A phenylalanine in one of the target's loops lies between two loops of the binder and is touched by both. The target is a PAAR domain-containing protein from Cupriavidus, possibly just one domain of it, and the binder is a nanobody of 125 residues. Every structure and outcome here is computed, and none has been checked by measuring binding.

Target: MKSPIRLGDALEYGGQVTSASPTMKFMSRPLARKGDSALCARHGSTTIAEGNGAFPDQDGRPVAMHHHRCACGCRLISSLQNVHIA

Starting nanobody: DVQLVESGGGLVQPGGSLRLSCAASGRDFSDYAFGWFRQAPGKEREFVVAIMRDLVAEDAVSLEGRFTISRDNAKNTVYLQINSLRPEDTAVYYCASVNMFEGNAGPRESDFDYWGQGTLVTVSS

Predicted starting complex, target first:
């Protein structure tokens, strides 16, 4: 069970995701994918390095999830905490 | 491109449970996100919960852990399990869908392209 990363979501030491899917949204914000850009407060410009291979976008780019890492090594923090499975 | 048919509504006592089903017809069920909405008498239709793949998001005002969405891709069906039913849960419940690659999986009615006709849940007072 993991929450997705969306445009504007935080990095663990500050910063935010700065690019995301042009067409896929979840709860009104675009989903971020492996390869999308981020600005890390510690490391400057970086990219999302991980994604969920079972959840690709239309072009095969995996959607990024909570605690996936950027190239700089910092983790992504999802703003959505409502994911549950019965 | 997809048709949705809800079922499973009915009359229940407070504290009871119901499982609503939303059967989807059409191709590529796994490419769609689904949501449940409800409309109580005299009120606007409101968002309850959405599912995109195995991701779930719910409107906190309506759930308190009592509503669980799930999907069965082999049966092309989405479910809403409603527990601890209260008279305030009386409403027509609607299933809705949108292609997840080209859309937004909630929370607004305008985010969903395809709608079922609804199934009535009545909780006795």
């Amino acid at each position: 069970m993991k929450s997705p990363i969306r445009l504007g979501d935080a990095l663990e030491y500050g910063g935010q995701v700065t690019s995301a899917s042009p067409t896929m949204k979840f709860m009104s914000r675009p989903l971020a994918r492996k390869g999308d850009s981020a600005l890390c407060a510690r490391h400057g410009s970086t990219t999302i390095a991980e994604g969920n291979g079972a959840f690709p976008d239309q072009d095969g780019r995996p959607v990024a999830m909570h605690h996936h890492r950027c190239a700089c090594g910092c983790r992504l923090i999802s703003s959505l905490q409502n994911v549950h499975i019965a | 491109d997809v048709q949705l048919v809800e079922s499973g509504g009915g009359l229940v006592q407070p504290g009871g449970s119901l499982r609503l089903s939303c059967a989807a017809s059409g191709r590529d069920f796994s490419d769609y996100a689904f949501g449940w909405f409800r409309q109580a008498p005299g009120k606007e239709r409101e968002f309850v919960v959405a599912i995109m793949r195995d991701l779930v998001a719910e409107d906190a005002v309506s759930l308190e852990g009592r509503f669980t969405i799930s999907r069965d891709n082999a049966k092309n069906t989405v479910y809403l399990q409603i527990n601890s039913l209260r008279p305030e849960d009386t409403a027509v419940y609607y299933c809705a869908s949108v292609n997840m690659f080209e859309g937004n999986a909630g929370p607004r009615e305008s985010d969903f392209d395809y709608w079922g006709q609804g199934t009535l849940v009545t909780v006795s007072s």

Numbering runs sequentially along each chain and follows no antibody scheme. The phenylalanine is the target's Phe26. The binder's CDR2 covers it along with the target's Phe55, while CDR3 runs beside target residues Thr23 to Ser28. We compare each mutant with the working design, meaning the best one so far.

When Leu55 to Tyr is modeled in CDR2, the complex is about as stable as before. The leucine packs against the target's Pro4, Phe26 and Phe55. Tyrosine keeps Pro4 and Phe55, gives up Phe26, reaches Met65 and hydrogen-bonds to Asn52. The gains and the loss seem to cancel, and the leucine stays.

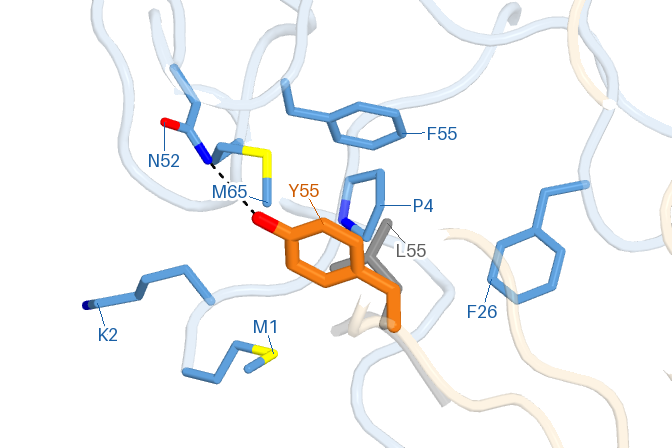
Leu55 to Tyr near target Pro4, Phe26, Asn52, Phe55 and Met65, with the old side chain gray, the new one orange and the target's residues blue. Here and below, any dashes link polar atoms that lie close in one sampled model; the text follows the consensus of the predictions, so the two can differ.

Should Gly103 to Lys and Asn104 to His be made together in CDR3, recognition of the target is predicted to deteriorate sharply. The glycine makes backbone hydrogen bonds with the target's Thr23 and Lys25. The asparagine rests on Lys25 and bonds to the backbone of Met27 and Ser28. The mutant has no reliable placement on the target, so we cannot divide the blame between its edits. Neither is kept.

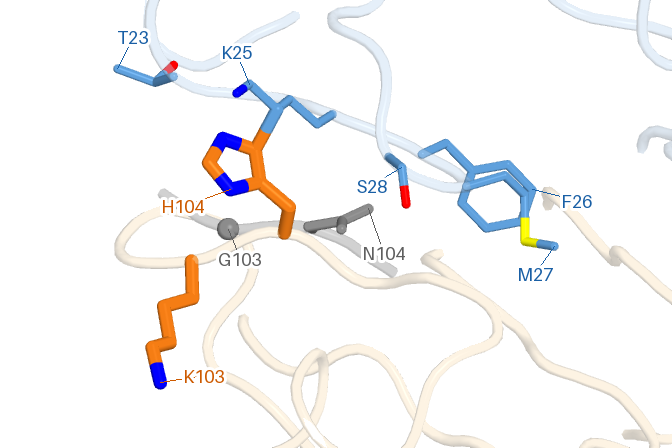
Gly103 to Lys and Asn104 to His beside target residues Thr23 and Lys25 to Ser28.

Predicted affinity after Ala105 to Trp stands far below that of the working design. This CDR3 alanine pairs its backbone with the target's Lys25 and touches Phe26. With tryptophan, no convincing complex emerges. Backbones must lie close to pair, which probably leaves room for a methyl group but not an indole. We keep the alanine.

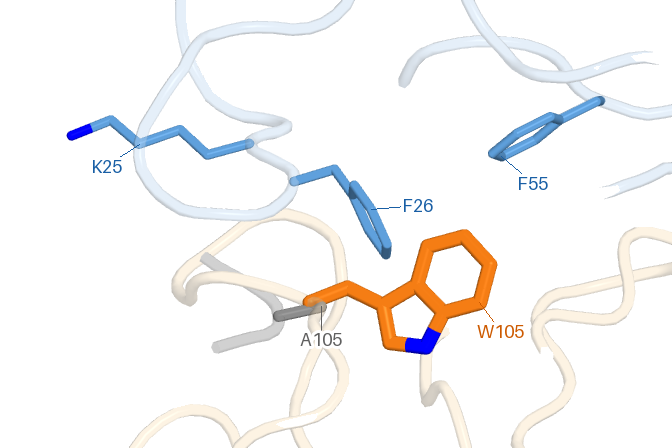
Ala105 to Trp with target Lys25, Phe26 and Phe55.

With Phe101 to Leu, the binder is expected to hold the target more loosely. The phenylalanine, also in CDR3, spans the target's Met24, Asp57 and Gln58, and its backbone bonds to Thr23. Leucine preserves that bond and the Met24 contact but loses the other two residues. A broad, flat ring appears to cover this surface better than a short branched chain, and the edit is dropped.

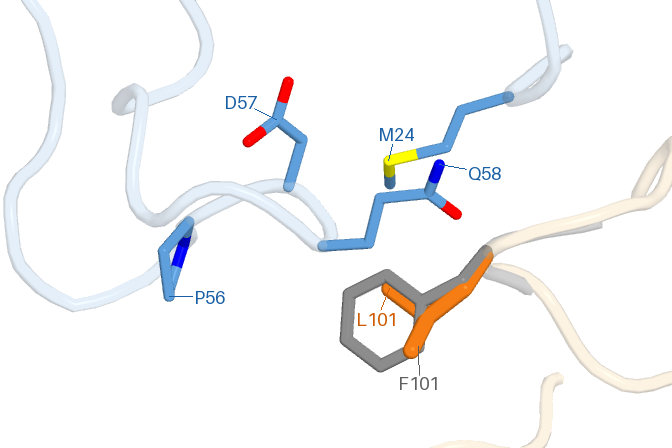
Phe101 to Leu facing target Met24, Pro56, Asp57 and Gln58.

Modeling Glu102 to Tyr suggests better binding to the target. At this CDR3 position glutamate touches only the target's Thr23, whereas tyrosine lies against Gln58 as well. Nearby, the binder's Met100 shifts from the target's Phe55 to Met24. The ring may help by offering these neutral polar residues more surface without bringing a charge to the interface. Tyr102 enters the working design.

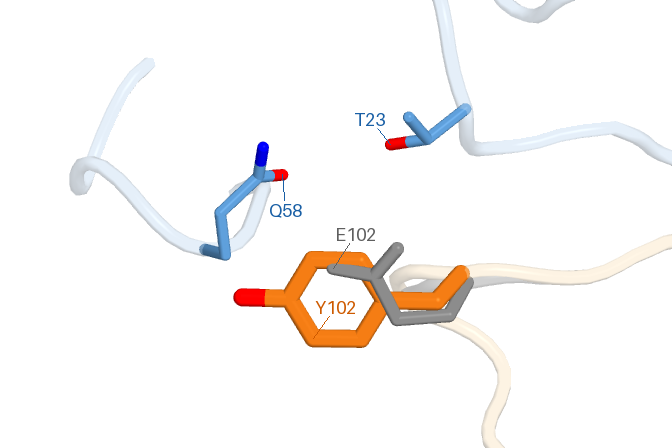
Glu102 to Tyr next to target Thr23 and Gln58.

From what the model says, Arg53 to Trp likely enhances binding. The CDR2 arginine touches the target's Phe55 and hydrogen-bonds to the backbone of Ala54. Tryptophan gives up that bond but packs against Met24, Phe55, Pro56 and Val63, a hydrophobic patch that plausibly suits an indole better than a charged group. The binder's Met52 loses the target's Phe55 and its Met100 loses Met24, so the new ring seems to take over their work. We carry Trp53 forward.

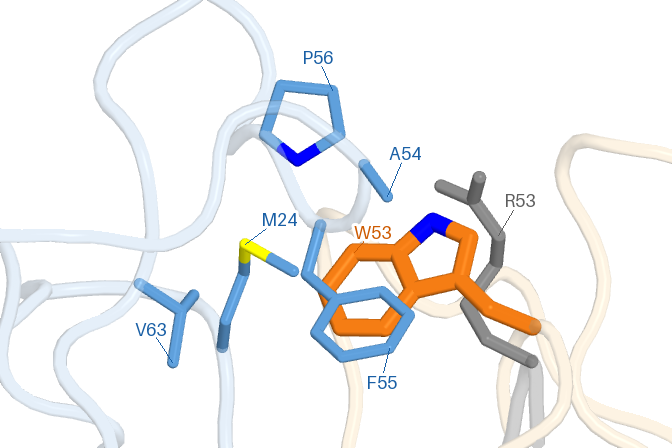
Arg53 to Trp among target Met24, Ala54, Phe55, Pro56 and Val63.

When Asp59 to Ala and Phe101 to Trp are modeled together, the complex is stabilized. Position 59, in CDR2, has no lasting contact with the target in either form. Trp101 retains the phenylalanine's contacts and adds a hydrogen bond from its backbone to the target's Gln58. Elsewhere the binder's Trp53 and Leu55 pick up the target's Leu31 and Phe26 respectively, while its Val56 and Tyr102 let go of Ala86 and Gln58. The contacts point toward the tryptophan, but the two edits are not tested apart. Both join the working design.

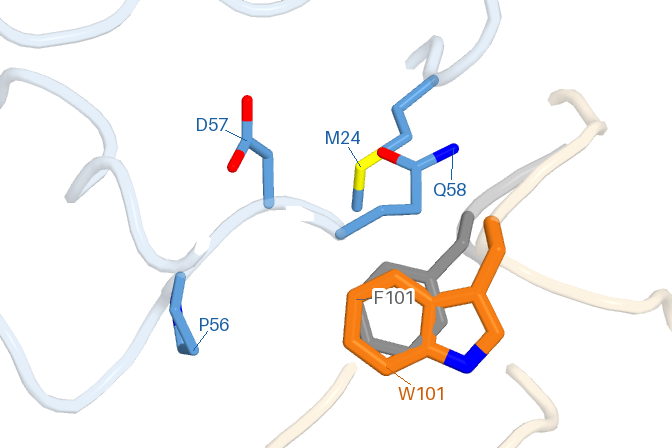
Phe101 to Trp against target Met24, Pro56, Asp57 and Gln58.

Should Leu55 to Ile and Ala57 to Val be made in CDR2, predicted recognition will fall steeply. Isoleucine keeps the target's Phe26 and Phe55 but misses Pro4. Valine adds the target's Val83 to the alanine's contacts with Phe26 and Met27. The binder's framework residue Phe47 loses the target's Met27, and a hydrogen bond to the target's Gln58 is lost at Trp101 and gained at Tyr102. These exchanges hardly explain so large a drop, though two side chains that branch next to the backbone may fit poorly here. We discard the pair.

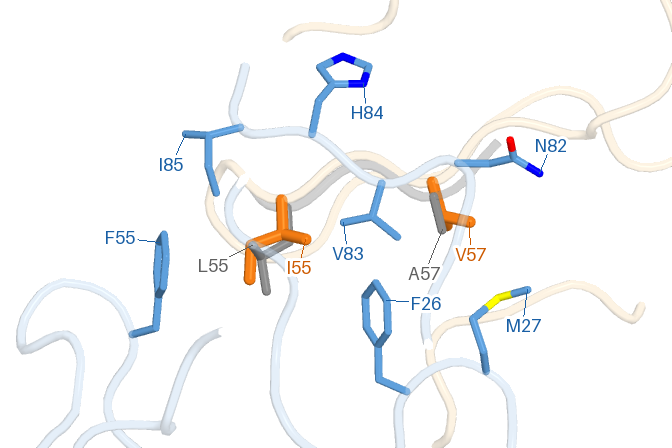
Leu55 to Ile and Ala57 to Val near target Phe26, Met27, Phe55 and Val83.

Computed affinity after Pro107 to Ile is much lower than that of the working design. The proline packs on the target's Met27, and the mutant finds no dependable binding position. Isoleucine is hydrophobic too, so what goes missing may be the proline's compact shape or the restraint its ring places on CDR3. The proline remains.

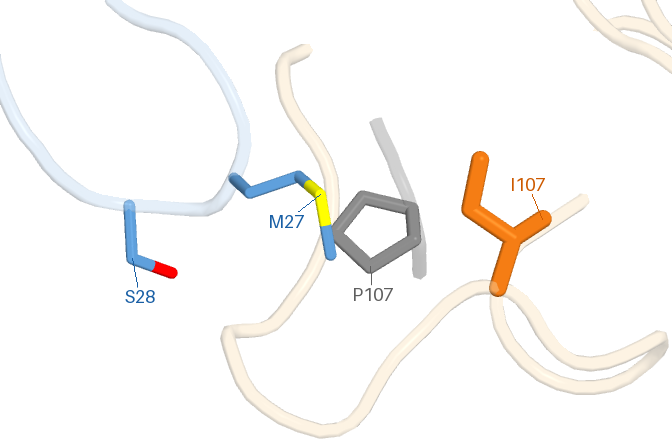
Pro107 to Ile beside target Met27 and Ser28.

With Trp101 to Ile, the binder is predicted to grip the target far more loosely. Isoleucine still touches the target's Met24 and Gln58 and bonds to Thr23, but it loses Asp57 and the hydrogen bond to Gln58. The binder's Trp53 also slips off the target's Pro56, and its Glu58 loses a backbone bond with the target's Asn82. A few new contacts elsewhere do not compensate. Like leucine, isoleucine fails to reach Asp57, which supports a need for an aromatic ring. Trp101 stays.

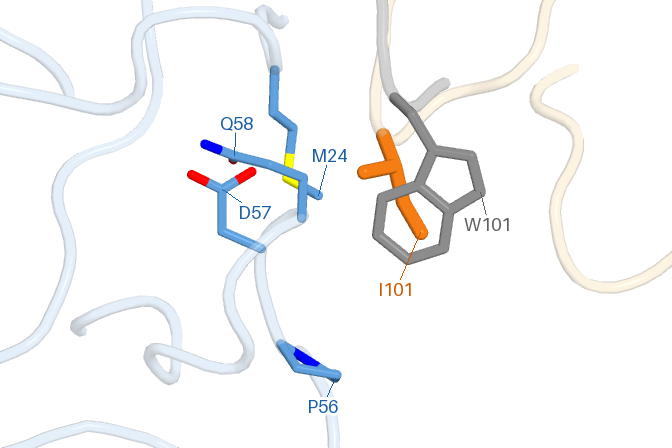
Trp101 to Ile facing target Met24, Pro56, Asp57 and Gln58.

Modeling Gly103 to His suggests much poorer binding. Where glycine bonds to the backbone of the target's Thr23 and Lys25, histidine only grazes Thr23, Met24 and Lys25. The disturbance spreads along CDR3: Trp101 loses its bond to the target's Gln58, Tyr102 its contact with Thr23, and Gly106 its bond with Ser28. The side chain apparently holds the two backbones apart, so we keep the glycine.

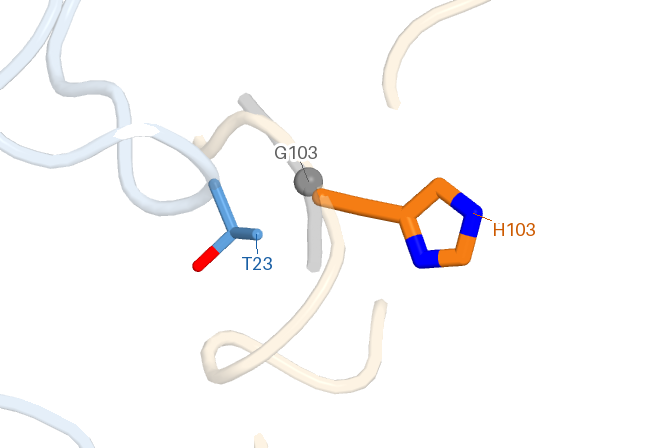
Gly103 to His next to target Thr23.

According to the model, combining Asp31 to Arg with Trp53 to Gly likely diminishes binding greatly. Position 31, in CDR1, makes no consistent target contact before or after. Tryptophan covers the target's Met24, Leu31, Phe55, Pro56 and Val63, while glycine merely brushes Phe55. The binder's Met52 picks up Met24 and Phe55, but hydrogen bonds to the target's Asn82 and Gln58 disappear. Uncovering the hydrophobic patch is the likelier cause, although Arg31 may contribute. Neither edit is adopted.

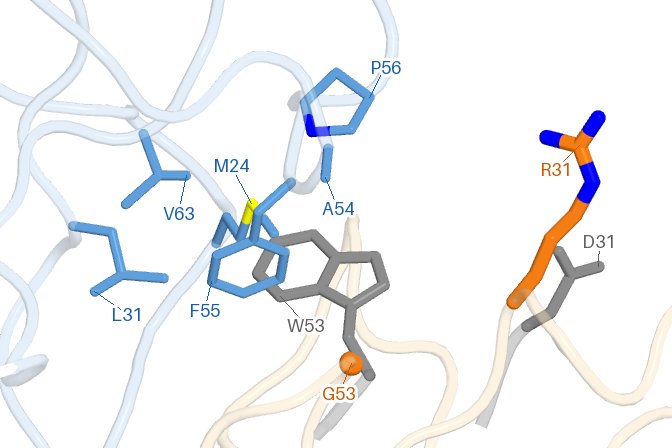
Trp53 to Gly and Asp31 to Arg, with target Met24, Leu31, Phe55, Pro56 and Val63.

When Gly106 to Phe is modeled, the complex is strongly destabilized. This CDR3 glycine pairs its backbone with the target's Ser28, and the mutant cannot be placed with confidence. The ring may have nowhere to go, or the loop may need backbone angles that come easily only to glycine. The working design is unchanged.

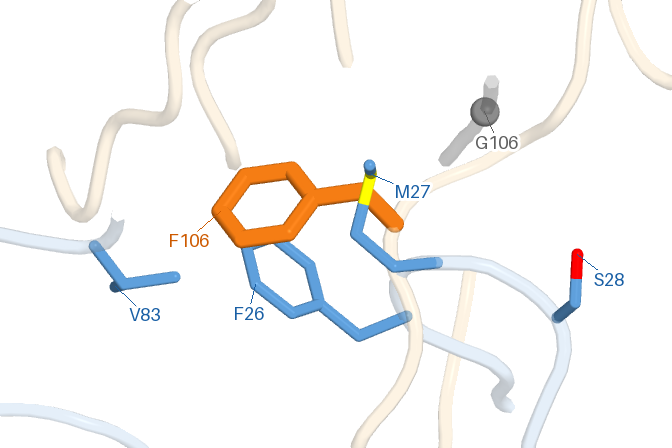
Gly106 to Phe, laid onto the working design's pose, with target Phe26, Met27, Ser28 and Val83.

Should Gly106 to Trp be made, recognition is expected to suffer badly. Again no trustworthy arrangement replaces the glycine's pairing with the target's Ser28. Both substitutions here are bulky, so they argue against large rings without telling us about small side chains. Gly106 is retained.

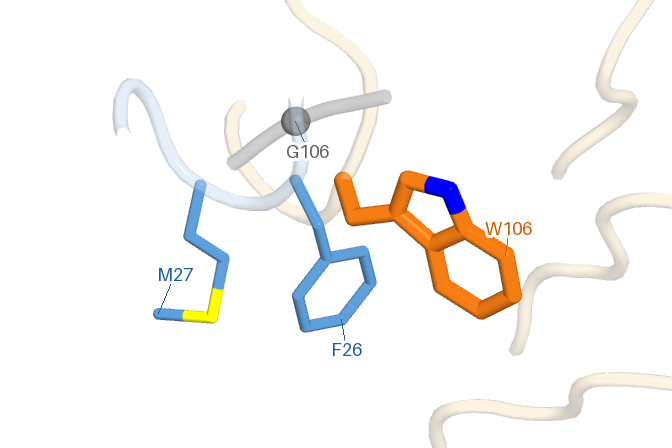
Gly106 to Trp near target Phe26 and Met27.

Modeled affinity after Gly103 to Gln stands far beneath that of the working design. Glutamine keeps the backbone bond with the target's Lys25 but loses the one with Thr23. The binder's Ala105 leaves the target's Phe26, and Trp101 loses its bond to Gln58. New hydrogen bonds from the binder's Tyr102 and Asn104 do not make up for this. Since a flexible side chain fares poorly just as histidine does, this position probably lacks space, and it stays glycine.

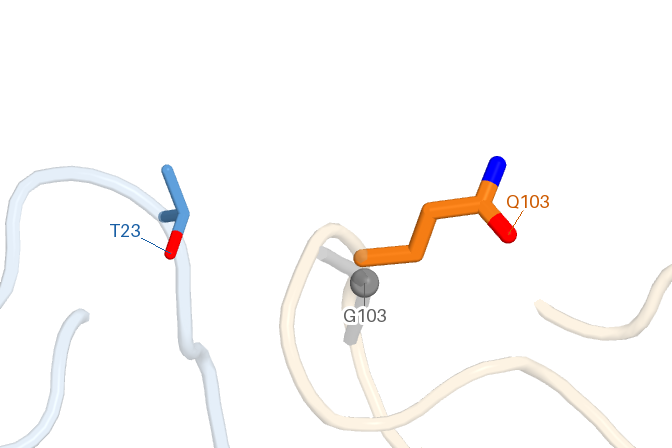
Gln in place of Gly103, beside target Thr23.

With Asn104 to Leu, the binder is predicted to bind much more loosely. Leucine is similar in size and still rests on the target's Lys25, but it has no amide to bond with the backbone of Met27 and Ser28. The binder's Gly103 and Ala105 lose backbone bonds with the target's Thr23 and Lys25 respectively, and Trp101 loses its bond to Gln58. The amide seems to hold the surrounding loop in place, and we keep it.

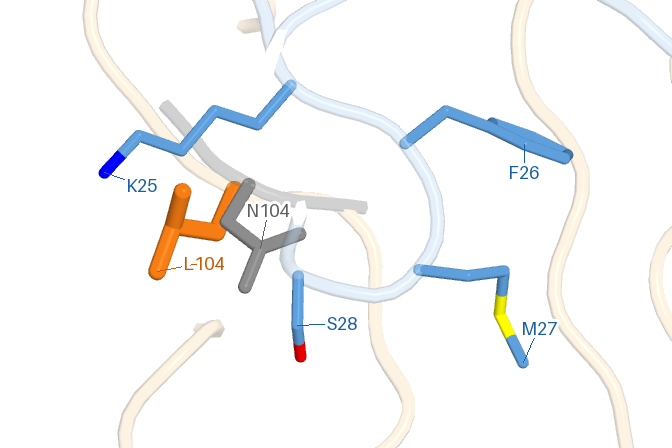
Asn104 to Leu alongside target Lys25, Phe26, Met27 and Ser28.

The best design overall carries Arg53 to Trp, Asp59 to Ala, Phe101 to Trp and Glu102 to Tyr. It is predicted to bind far better than the starting nanobody, with a confidently modeled interface.

Final nanobody: DVQLVESGGGLVQPGGSLRLSCAASGRDFSDYAFGWFRQAPGKEREFVVAIMWDLVAEAAVSLEGRFTISRDNAKNTVYLQINSLRPEDTAVYYCASVNMWYGNAGPRESDFDYWGQGTLVTVSS

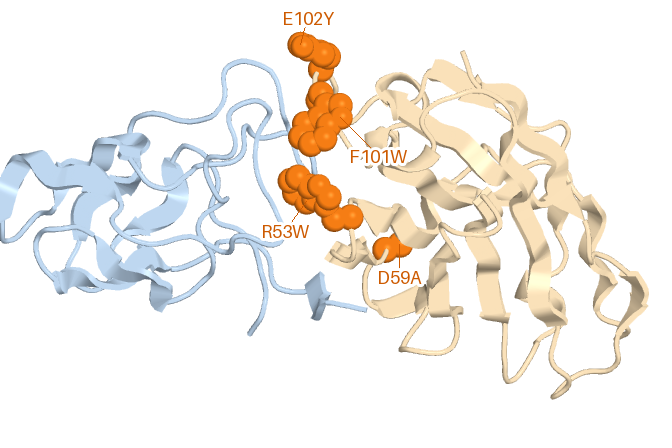
The whole final complex, with the target pale blue, the binder pale orange and the side chains that differ from the start as orange spheres.

The predictions favor a binder that follows this target's backbone closely and places aromatic rings on the surfaces beside it. In CDR3, Gly103, Ala105 and Gly106 pair with the target between Thr23 and Ser28, helped by the amide of Asn104 and by Pro107 against the target's Met27. In CDR2, Asp54, Val56 and Glu58 form backbone bonds with the target's Ala86, His84 and Asn82. The binder's Leu55 and Ala57 cover the target's Phe26, with tyrosine an even trade at 55.

The preferred rings are tryptophan at binder position 53, on the hydrophobic patch around the target's Phe55; phenylalanine or tryptophan at 101, across the target's Met24, Asp57 and Gln58; and tyrosine at 102, against the target's Thr23. The predictions warn against bulk at 103, 105 and 106, replacing the amide at 104 or the proline at 107, pairing Ile55 with Val57, and giving up the ring at 53 or 101.